Biochemist: What surface does this antibody Fv cover on its target, a transcriptional regulator from Bacteroidota?

Structural biologist: A helical patch with an adjoining loop and nearby strands. Every structure and binding effect here is a prediction from modelled interfaces, not a measurement.

Biochemist: The target sequence is: MELRRDVFQAIADPTRRQIIEMLAASDMNMRSVADHFDMSRQAVALHMKVLEACGMLTITRSGREKHCTIIPAKLSEVHAWTEQFRSFWTAKLASLRQLVENGATELPAATVPQPGLHKKRKK

The starting Fv is: VH: EVQLQQSGAELVRPGSSVKISCKGSGYSSYIIAMNWVKQRPGQGLEWIGQILTFTGKTNYNGKFKGKATLTADKSSSTAYMQLSSLTSEDSAVYFCASGSFQIRGVLEFWGQGTSVTVSS VL: DIVLTQSPASLTVSLGQRATISCRASESVRSGDTNYLHWYQQKPGQPPKLLIYRGSNLASGIPARFSGSGSRTDFTLTINPVEADDVATYYCQQHLYFPRTFGGGTKLEIK

In silico complex, binder last:
Amino acid sequence: MELRRDVFQAIADPTRRQIIEMLAASDMNMRSVADHFDMSRQAVALHMKVLEACGMLTITRSGREKHCTIIPAKLSEVHAWTEQFRSFWTAKLASLRQLVENGATELPAATVPQPGLHKKRKK
Amino acid sequence: EVQLQQSGAELVRPGSSVKISCKGSGYSSYIIAMNWVKQRPGQGLEWIGQILTFTGKTNYNGKFKGKATLTADKSSSTAYMQLSSLTSEDSAVYFCASGSFQIRGVLEFWGQGTSVTVSS
Amino acid sequence: DIVLTQSPASLTVSLGQRATISCRASESVRSGDTNYLHWYQQKPGQPPKLLIYRGSNLASGIPARFSGSGSRTDFTLTINPVEADDVATYYCQQHLYFPRTFGGGTKLEIK
């Protein structure tokens, strides 16, 4: 298996995203990480190696245990990539904000597309 | 700063269910894990469990498995805890709590608490 | 489950004096060079408030008269000098192992 340093490849897998989120919530030893999954400890260890190889976490020996710590700076590459698409979402939020600020407290019948005047109203 | 706003007090009957909400605001859009804590009147604190808000992965204290169900809606920054098959032992204040990314795993931010009273 | 035993359960001190609260863990809560033990203050009708994290680090906005020490299984919260605003119950908490656990609490009162 080729271990890649591409952060996007590393986070594509749902198990690896869960591992990232777990370590973002708290540092953990390797055994604790593995115990959260319905898969072999060997399979979890392979996922951990992929994340370590791309620089998203460290695994250090501390006595008889392996201590796992996330490296959050690597995720800045993902953030920078997604940020370029921000204008798409801000235009949609500005439309919703206008509805709210104009005192429309009984939103959002406007969430139903109105295909012109041909739609028959129910009483 | 992150603020956690919980739903209001509940007066409920034995055998029923209740669902408590916890909504994050401020710089709360990246609450990674939401923890839930029980405190009976005049008693200490018990950790119920946590939910990872993006993936929905849960971890429960074994004492509360089958009693508590944790869910989250990441789009609204809101976490939920449902308590089922309520008895008088479930009468307590329930807190949500989360940490910051800078000091991971520590319960830095706490909701105001939700009082649940189970009475016939 | 990791049991955290706090002592004393209750203590009474005079204003300006030193209060010392102990927390003993049934197993080490240290991994690597980090102690995963935290201290919270709770006043009646309020949620807990973080005071000390990871054994000895002062939380943001907490006065320097609060301090934490200890390692592995034996931890101490010290309040010096005690002020009237410190009347509360104090809890230790560990988050190295699941389930997360709290100590039984120590109630501080002023003479």
């Amino acid at each position: 298996m080729e271990l890649r340093r591409d952060v996007f490849q590393a986070i594509a897998d749902p198990t690896r995203r869960q591992i990232i989120e777990m370590l973002a919530a708290s540092d953990m030893n390797m055994r604790s990480v593995a115990d959260h999954f319905d898969m072999s400890r060997q399979a979890v260890a392979l996922h951990m190696k992929v994340l370590e190889a791309c620089g998203m976490l460290t695994i250090t020996r501390s006595g008889r245990e392996k201590h796992c710590t996330i490296i959050p700076a690597k995720l800045s590459e993902v953030h920078a990539w997604t940020e370029q698409f921000r204008s798409f979402w801000t235009a949609k939020l500005a439309s919703l904000r206008q509805l709210v600020e104009n005192g429309a407290t009984e939103l959002p019948a406007a969430t139903v597309p109105q295909p012109g005047l041909h739609k028959k109203r129910k009483k | 700063e992150v603020q956690l706003q919980q739903s209001g007090a509940e007066l409920v009957r034995p055998g029923s269910s209740v669902k408590i909400s916890c909504k994050g605001s401020g710089y709360s859009s990246y609450i990674i894990a939401m923890n839930w804590v029980k405190q009976r009147p005049g008693q200490g604190l018990e950790w119920i469990g946590q939910i990872l808000t993006f993936t929905g992965k849960t971890n429960y204290n074994g004492k509360f498995k089958g009693k508590a169900t944790l869910t989250a809606d990441k789009s609204s920054s809101t976490a939920y805890m449902q308590l089922s098959s309520l008895t008088s032992e479930d009468s307590a204040v329930y807190f949500c709590a989360s940490g910051s990314f800078q000091i991971r795993g520590v319960l830095e931010f706490w909701g105001q608490g939700t009082s649940v009273t189970v009475s016939s | 489950d990791i049991v955290l035993t706090q002592s004393p359960a209750s203590l009474t001190v005079s204003l300006g004096q030193r209060a010392t609260i102990s927390c003993r863990a049934s197993e080490s809560v240290r991994s690597g060079d980090t102690n995963y033990l935290h201290w919270y203050q709770q006043k009646p009708g309020q949620p807990p408030k973080l005071l000390i994290y990871r054994g000895s680090n002062l939380a943001s906005g907490i006065p320097a008269r609060f301090s934490g020490s200890g390692s592995r299984t034996d931890f101490t919260l010290t309040i010096n000098p005690v002020e009237a605003d410190d009347v509360a119950t104090y809890y230790c908490q560990q988050h190295l192992y699941f389930p997360r656990t709290f100590g039984g609490g120590t109630k501080l009162e002023i003479k």

Structural biologist: Numbering runs sequentially along each chain. Binder residues carry VH or VL, and the others belong to the target. The parent is always the best design so far.

Biochemist: The first step is VH Ile32→Leu, in CDR-H1. What does it do?

Structural biologist: The isoleucine rests on the helical Ala24 and Ala25. The change is predicted to boost binding. Leucine keeps Ala25, while elsewhere VH Gln50 gains a hydrogen bond to Ser26 and some CDR-H2 contacts with Glu21 and Gln18 go. The different branching may let the loops settle better. This becomes the parent.

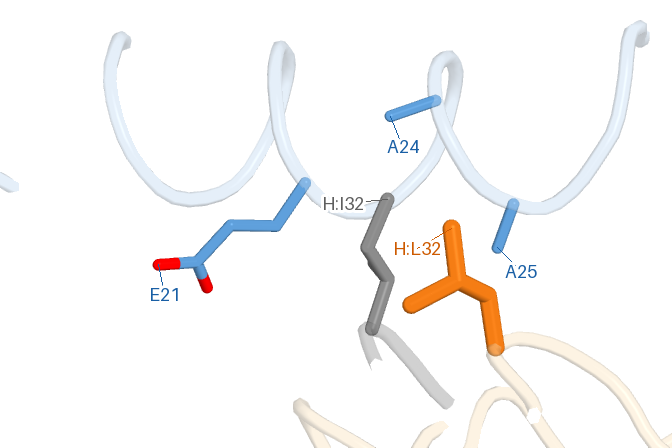
VH Ile32→Leu near Glu21, Ala24 and Ala25, with the old side chain gray, the new one orange and target residues blue. Dashes in these pictures mark polar contacts in a single prediction; the text follows the consensus of the predictions, so the two can differ.

Biochemist: What about VL Tyr97→Thr with VL Phe98→Asn, in CDR-L3?

Structural biologist: The tyrosine hydrogen-bonds to Ser62 and lies against Glu65, and the phenylalanine covers Met28 and Ser32. The pair brings a large predicted loss and is dropped. No reliable pose emerges. Stripping an aromatic ring from the greasy methionine could be costly, but the two changes aren't separated.

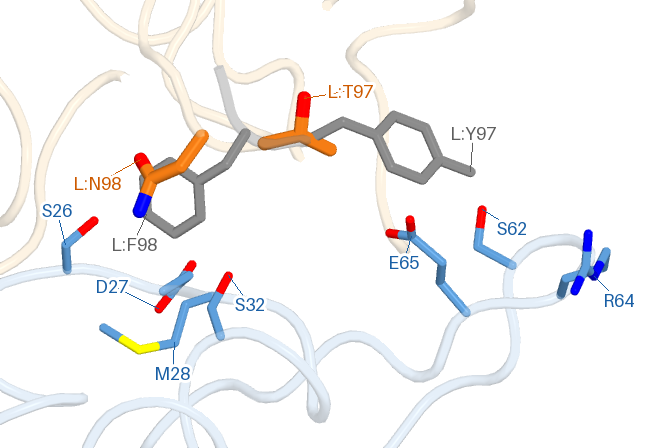
VL Tyr97→Thr and VL Phe98→Asn, with Met28, Ser32, Ser62 and Glu65.

Biochemist: And VL Tyr97→Asp alone?

Structural biologist: That replaces the same tyrosine on Ser62 and Glu65. Predicted binding is about unchanged, so the parent stays. Aspartate hydrogen-bonds to Asn29 instead. The ring seems dispensable here, which casts suspicion on losing VL Phe98 in the previous step, though threonine at VL 97 could also be responsible.

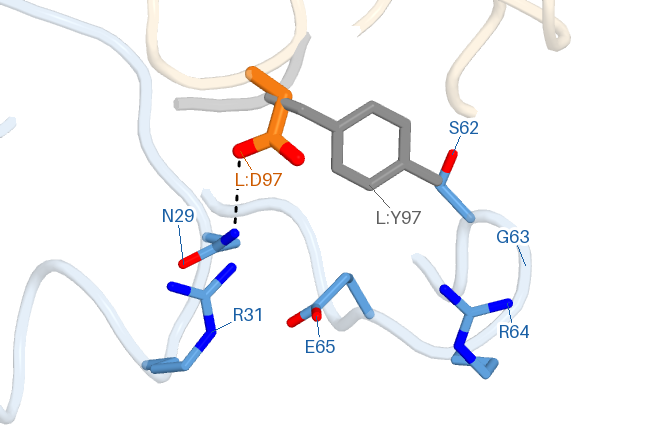
VL Tyr97→Asp, with Asn29, Arg31, Ser62 and Glu65.

Biochemist: How does VL Arg100→Gln fare?

Structural biologist: The arginine hydrogen-bonds to Ser26 and the backbone of Asp27, in the target's loop. Glutamine underperforms in silico and is set aside. Its pose is too uncertain to read, but a shorter, neutral side chain may fail to hold that loop.

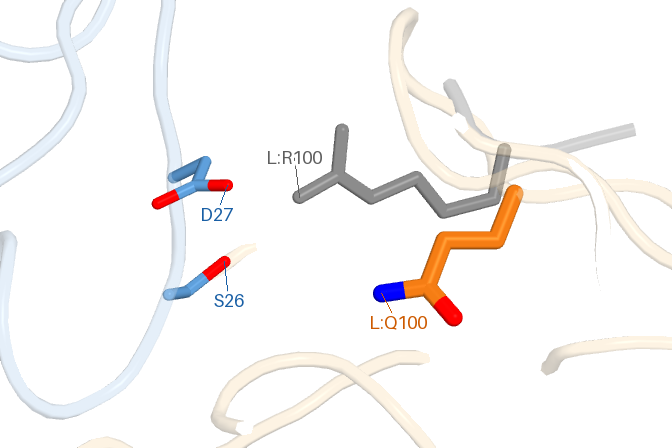
VL Arg100→Gln, with Ser26 and Asp27.

Biochemist: Next come VH Thr55→Ser and VH Lys57→Ile, in CDR-H2.

Structural biologist: The threonine only grazes Glu21. The lysine lies along Met22 and His36 and hydrogen-bonds to the His36 backbone. The pair is about neutral in silico and isn't kept. Serine hydrogen-bonds to Glu21, while isoleucine sits on Gln18, Met22 and His36 without the backbone bond. Gains and losses may cancel.

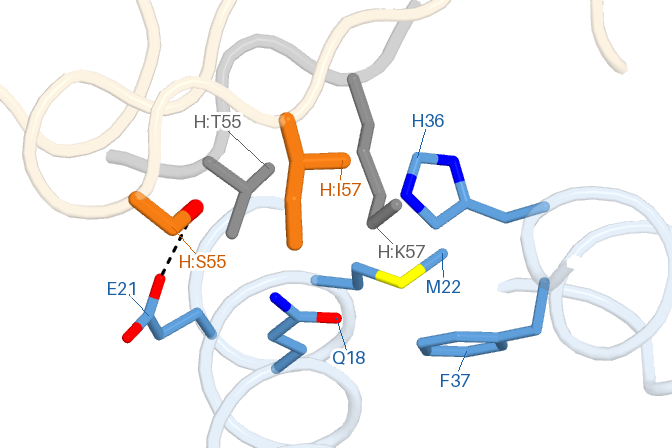
VH Lys57→Ile and VH Thr55→Ser, with Gln18, Glu21, Met22 and His36.

Biochemist: What if VH Thr55→Ser comes with VH Gln50→Trp?

Structural biologist: The glutamine hydrogen-bonds to Ser26, and the threonine again just brushes Glu21. This is a predicted gain, and both changes carry forward. Tryptophan spreads over Ala25, Ser26, Met28 and His36, hydrogen-bonding to the histidine, while serine hydrogen-bonds to Glu21. A broad ring with a hydrogen-bond donor plausibly suits this partly greasy patch, although neither change is tested alone.

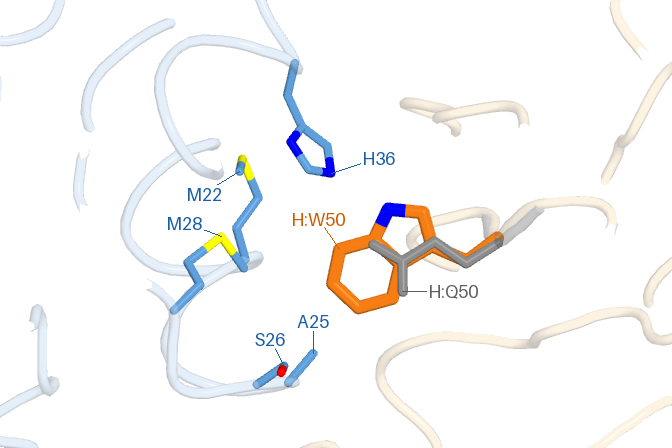
VH Gln50→Trp, with the old binder laid onto the new pose, near Ala25, Ser26, Met28 and His36.

Biochemist: What happens with VH Asn59→Leu?

Structural biologist: The asparagine leans on His36, with no hydrogen bond in this parent. Leucine outperforms it in silico and joins the parent. It contacts Asp35 as well as His36. Probably a nonpolar side chain covers this end of the helix better than an amide that has no partner on the target.

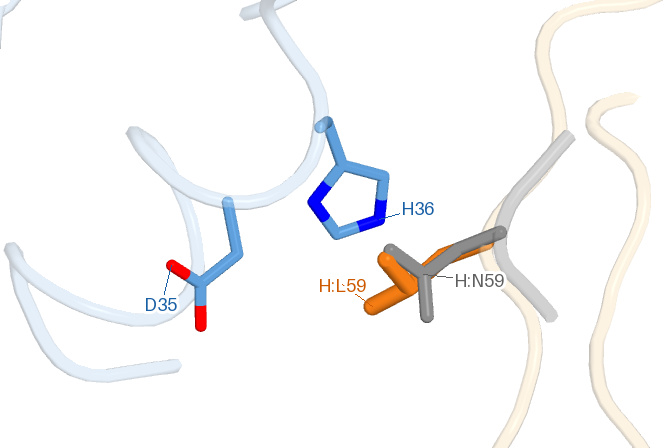
VH Asn59→Leu, with Asp35 and His36.

Biochemist: Then VH Ser55→Ala together with VL Leu96→Phe?

Structural biologist: The serine has backbone and side-chain hydrogen bonds to Glu21, and the leucine touches His67. Neither a gain nor a loss is predicted, so the parent stands. Alanine retains the backbone bond and phenylalanine stays on His67. The hydroxyl may matter little, unless the ring compensates for it.

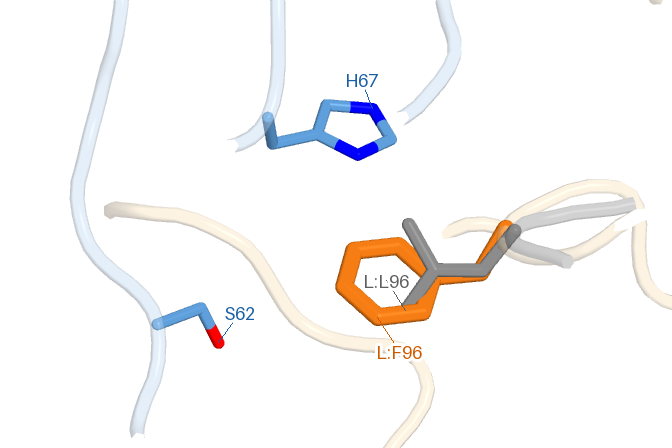
VL Leu96→Phe, with Ser62 and His67.

Biochemist: What do VH Ser28→Gly and VL Ser31→Ala do?

Structural biologist: The VH serine has no lasting contact with the target, and the VL serine sits against His67 on a strand. Together the changes are predicted to boost binding, and both are kept. Alanine still meets His67 and glycine stays out of contact. VH Arg104 even loses a hydrogen bond to the Leu23 backbone, so the contacts don't explain the result.

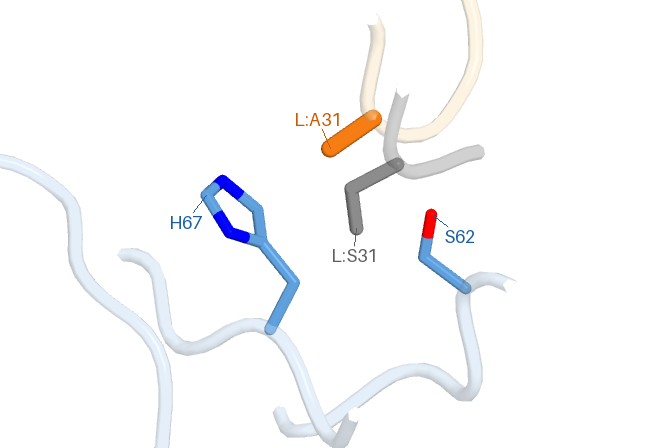
VL Ser31→Ala, with Ser62 and His67.

Biochemist: How about VH Phe54→His with VH Arg104→Lys?

Structural biologist: The phenylalanine lies on Glu21. The arginine, in CDR-H3, packs against Ala24 and Ile70 and forms a salt bridge with Asp27. The pair is predicted to diminish binding and is discarded. Histidine stays on Glu21, and lysine keeps the salt bridge and Ala24 but trades Ile70 for Ala25. The pose shifts, and VH Trp50 and VH Lys57 lose their packing on His36. Arginine's flat tip may offer more than charge, but the histidine could share the blame.

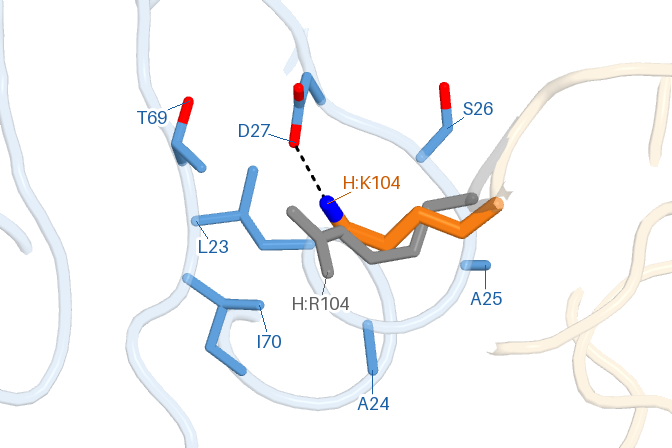
VH Arg104→Lys, with Ala24, Ala25, Asp27 and Ile70.

Biochemist: And VH Tyr30→Ser?

Structural biologist: The tyrosine makes no steady contact with the target. The change is about neutral in silico and isn't adopted. Serine makes none either, so the ring probably contributes little.

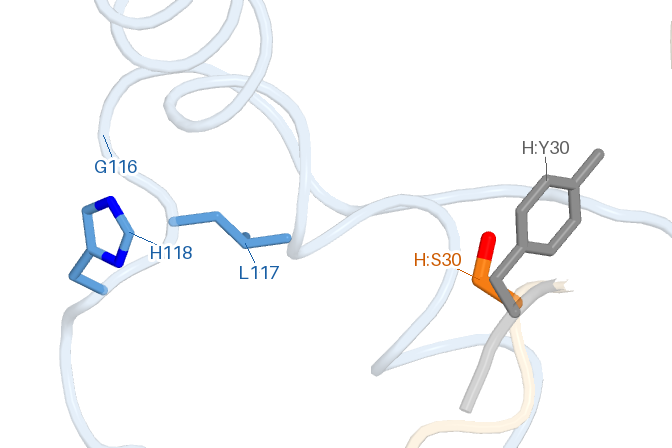
VH Tyr30→Ser, with Gly116, Leu117 and His118.

Biochemist: What does VH Leu32→Tyr give?

Structural biologist: In this parent the leucine covers both Ala24 and Ala25. Tyrosine performs about equally in silico, and leucine stays. The ring meets the same alanines, while VH Trp50 loses its packing on His36. The site seems to tolerate bulk without rewarding it.

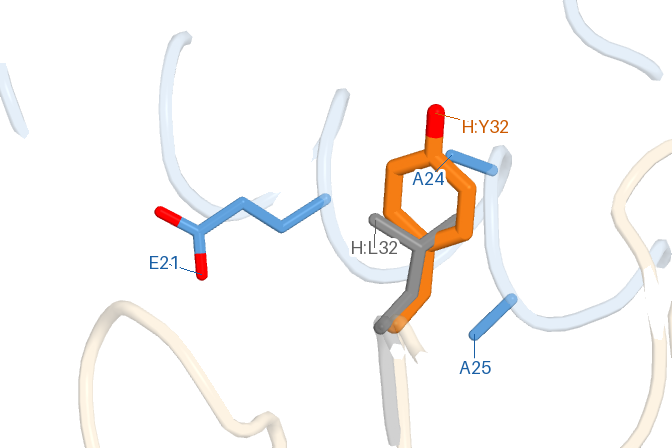
VH Leu32→Tyr, with Glu21, Ala24 and Ala25.

Biochemist: Now VH Tyr30→Ala, VH Ile31→Leu and VH Lys57→Ile together?

Structural biologist: The first two have no persistent target contacts. The lysine rests on His36 and Phe37 and hydrogen-bonds to the His36 backbone. The result is a predicted loss, so the parent remains. Alanine and leucine stay out of contact, and isoleucine lies on Gln18, Met22 and His36. The pose moves, costing VH Trp50 its hydrogen bond to His36 and VH Leu32 its contact with Ala25. Isoleucine at VH 57 is tolerated in the earlier pair, so the cause may be its new surroundings or a reshaped CDR-H1.

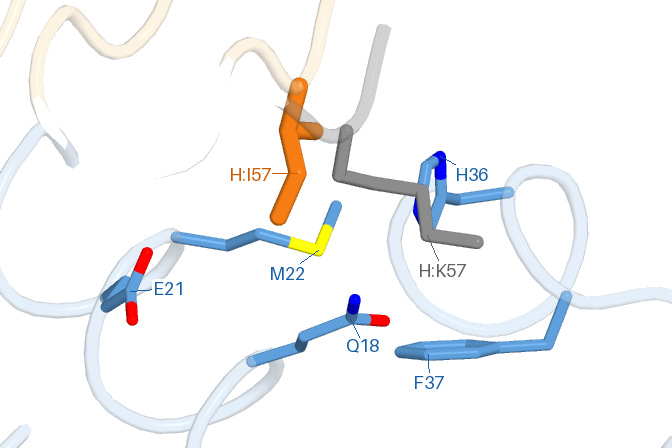
VH Lys57→Ile, with Gln18, Met22, His36 and Phe37.

Biochemist: What about VL Arg30→Lys?

Structural biologist: The arginine scarcely reaches Ser62. Predicted binding holds about level, and the parent is retained. Lysine is just as peripheral, which likely explains why either will do.

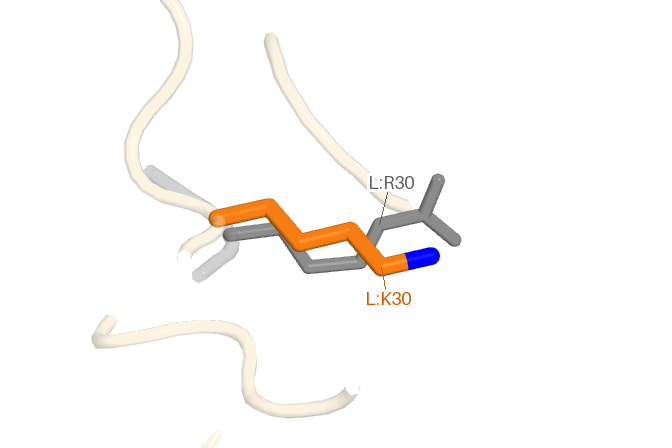
VL Arg30→Lys, with no target residue close enough to be drawn.

Biochemist: And VL Asp33→Gly, VL Leu96→Asn and VL Tyr97→Asp in one step?

Structural biologist: The aspartate has no regular target contact, the leucine skims His67, and the tyrosine now only brushes Asn29 and Glu65. The combination outperforms the parent in silico and replaces it. Glycine stays clear of the target and asparagine grazes Asn29. VL Asp97 hydrogen-bonds to Asn29 and Ser32 and forms a salt bridge with Arg31. That pairing could explain the gain, but aspartate alone is neutral in an earlier parent, where it lacks the bridge. Its companions or the intervening changes may help position it.

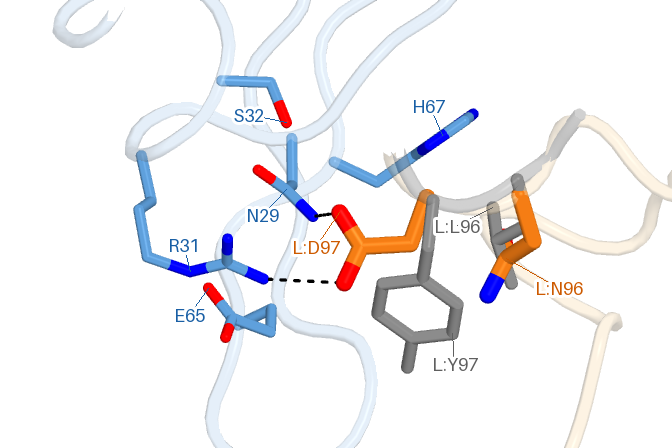
VL Tyr97→Asp and VL Leu96→Asn, with Asn29, Arg31, Ser32 and His67.

Biochemist: Which design is best overall?

Structural biologist: That last one, a large predicted gain over the start, with a confidently modelled interface. It carries VH Ser28→Gly, Ile32→Leu, Gln50→Trp, Thr55→Ser and Asn59→Leu, plus VL Ser31→Ala, Asp33→Gly, Leu96→Asn and Tyr97→Asp.

Its sequence is: VH: EVQLQQSGAELVRPGSSVKISCKGSGYGSYILAMNWVKQRPGQGLEWIGWILTFSGKTLYNGKFKGKATLTADKSSSTAYMQLSSLTSEDSAVYFCASGSFQIRGVLEFWGQGTSVTVSS VL: DIVLTQSPASLTVSLGQRATISCRASESVRAGGTNYLHWYQQKPGQPPKLLIYRGSNLASGIPARFSGSGSRTDFTLTINPVEADDVATYYCQQHNDFPRTFGGGTKLEIK

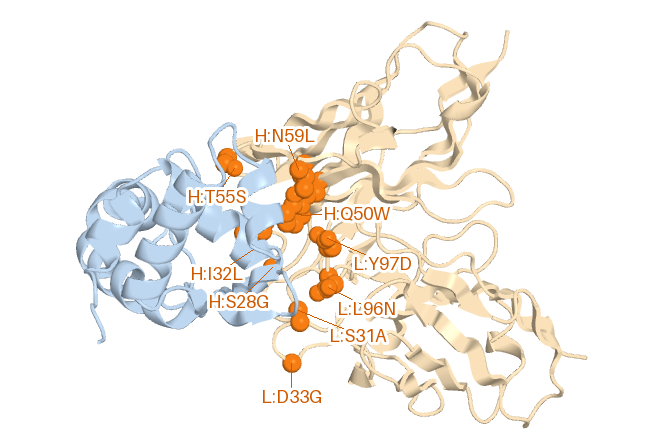
The whole final complex, with the target pale blue, the binder pale orange and side chains that differ from the start as orange spheres.

Biochemist: So what does this target want from a binder?

Structural biologist: The predictions favor nonpolar cover on its helices: leucine or tyrosine at VH 32 over Ala24 and Ala25, and leucine at VH 59 over Asp35 and His36. Aromatic rings at VH 50 and VL 98 lie on Met28, though their support comes from paired changes.

Polar groups complete the modelled interface. VL Arg100 holds Ser26, VH Arg104 pairs with Asp27, and VL Asp97 meets Asn29, Arg31 and Ser32. VH Ser55 bonds to Glu21 and VH Lys57 to the His36 backbone. The unvaried VH Phe101, VH Gly105 and VL Tyr36 also make contacts.

The predictions argue against glutamine at VL 100, against replacing both CDR-L3 aromatics with small polar residues, and against combinations that loosen the contacts around His36 while shifting the pose. Lone swaps at the peripheral VH 30 and VL 30 make little predicted difference.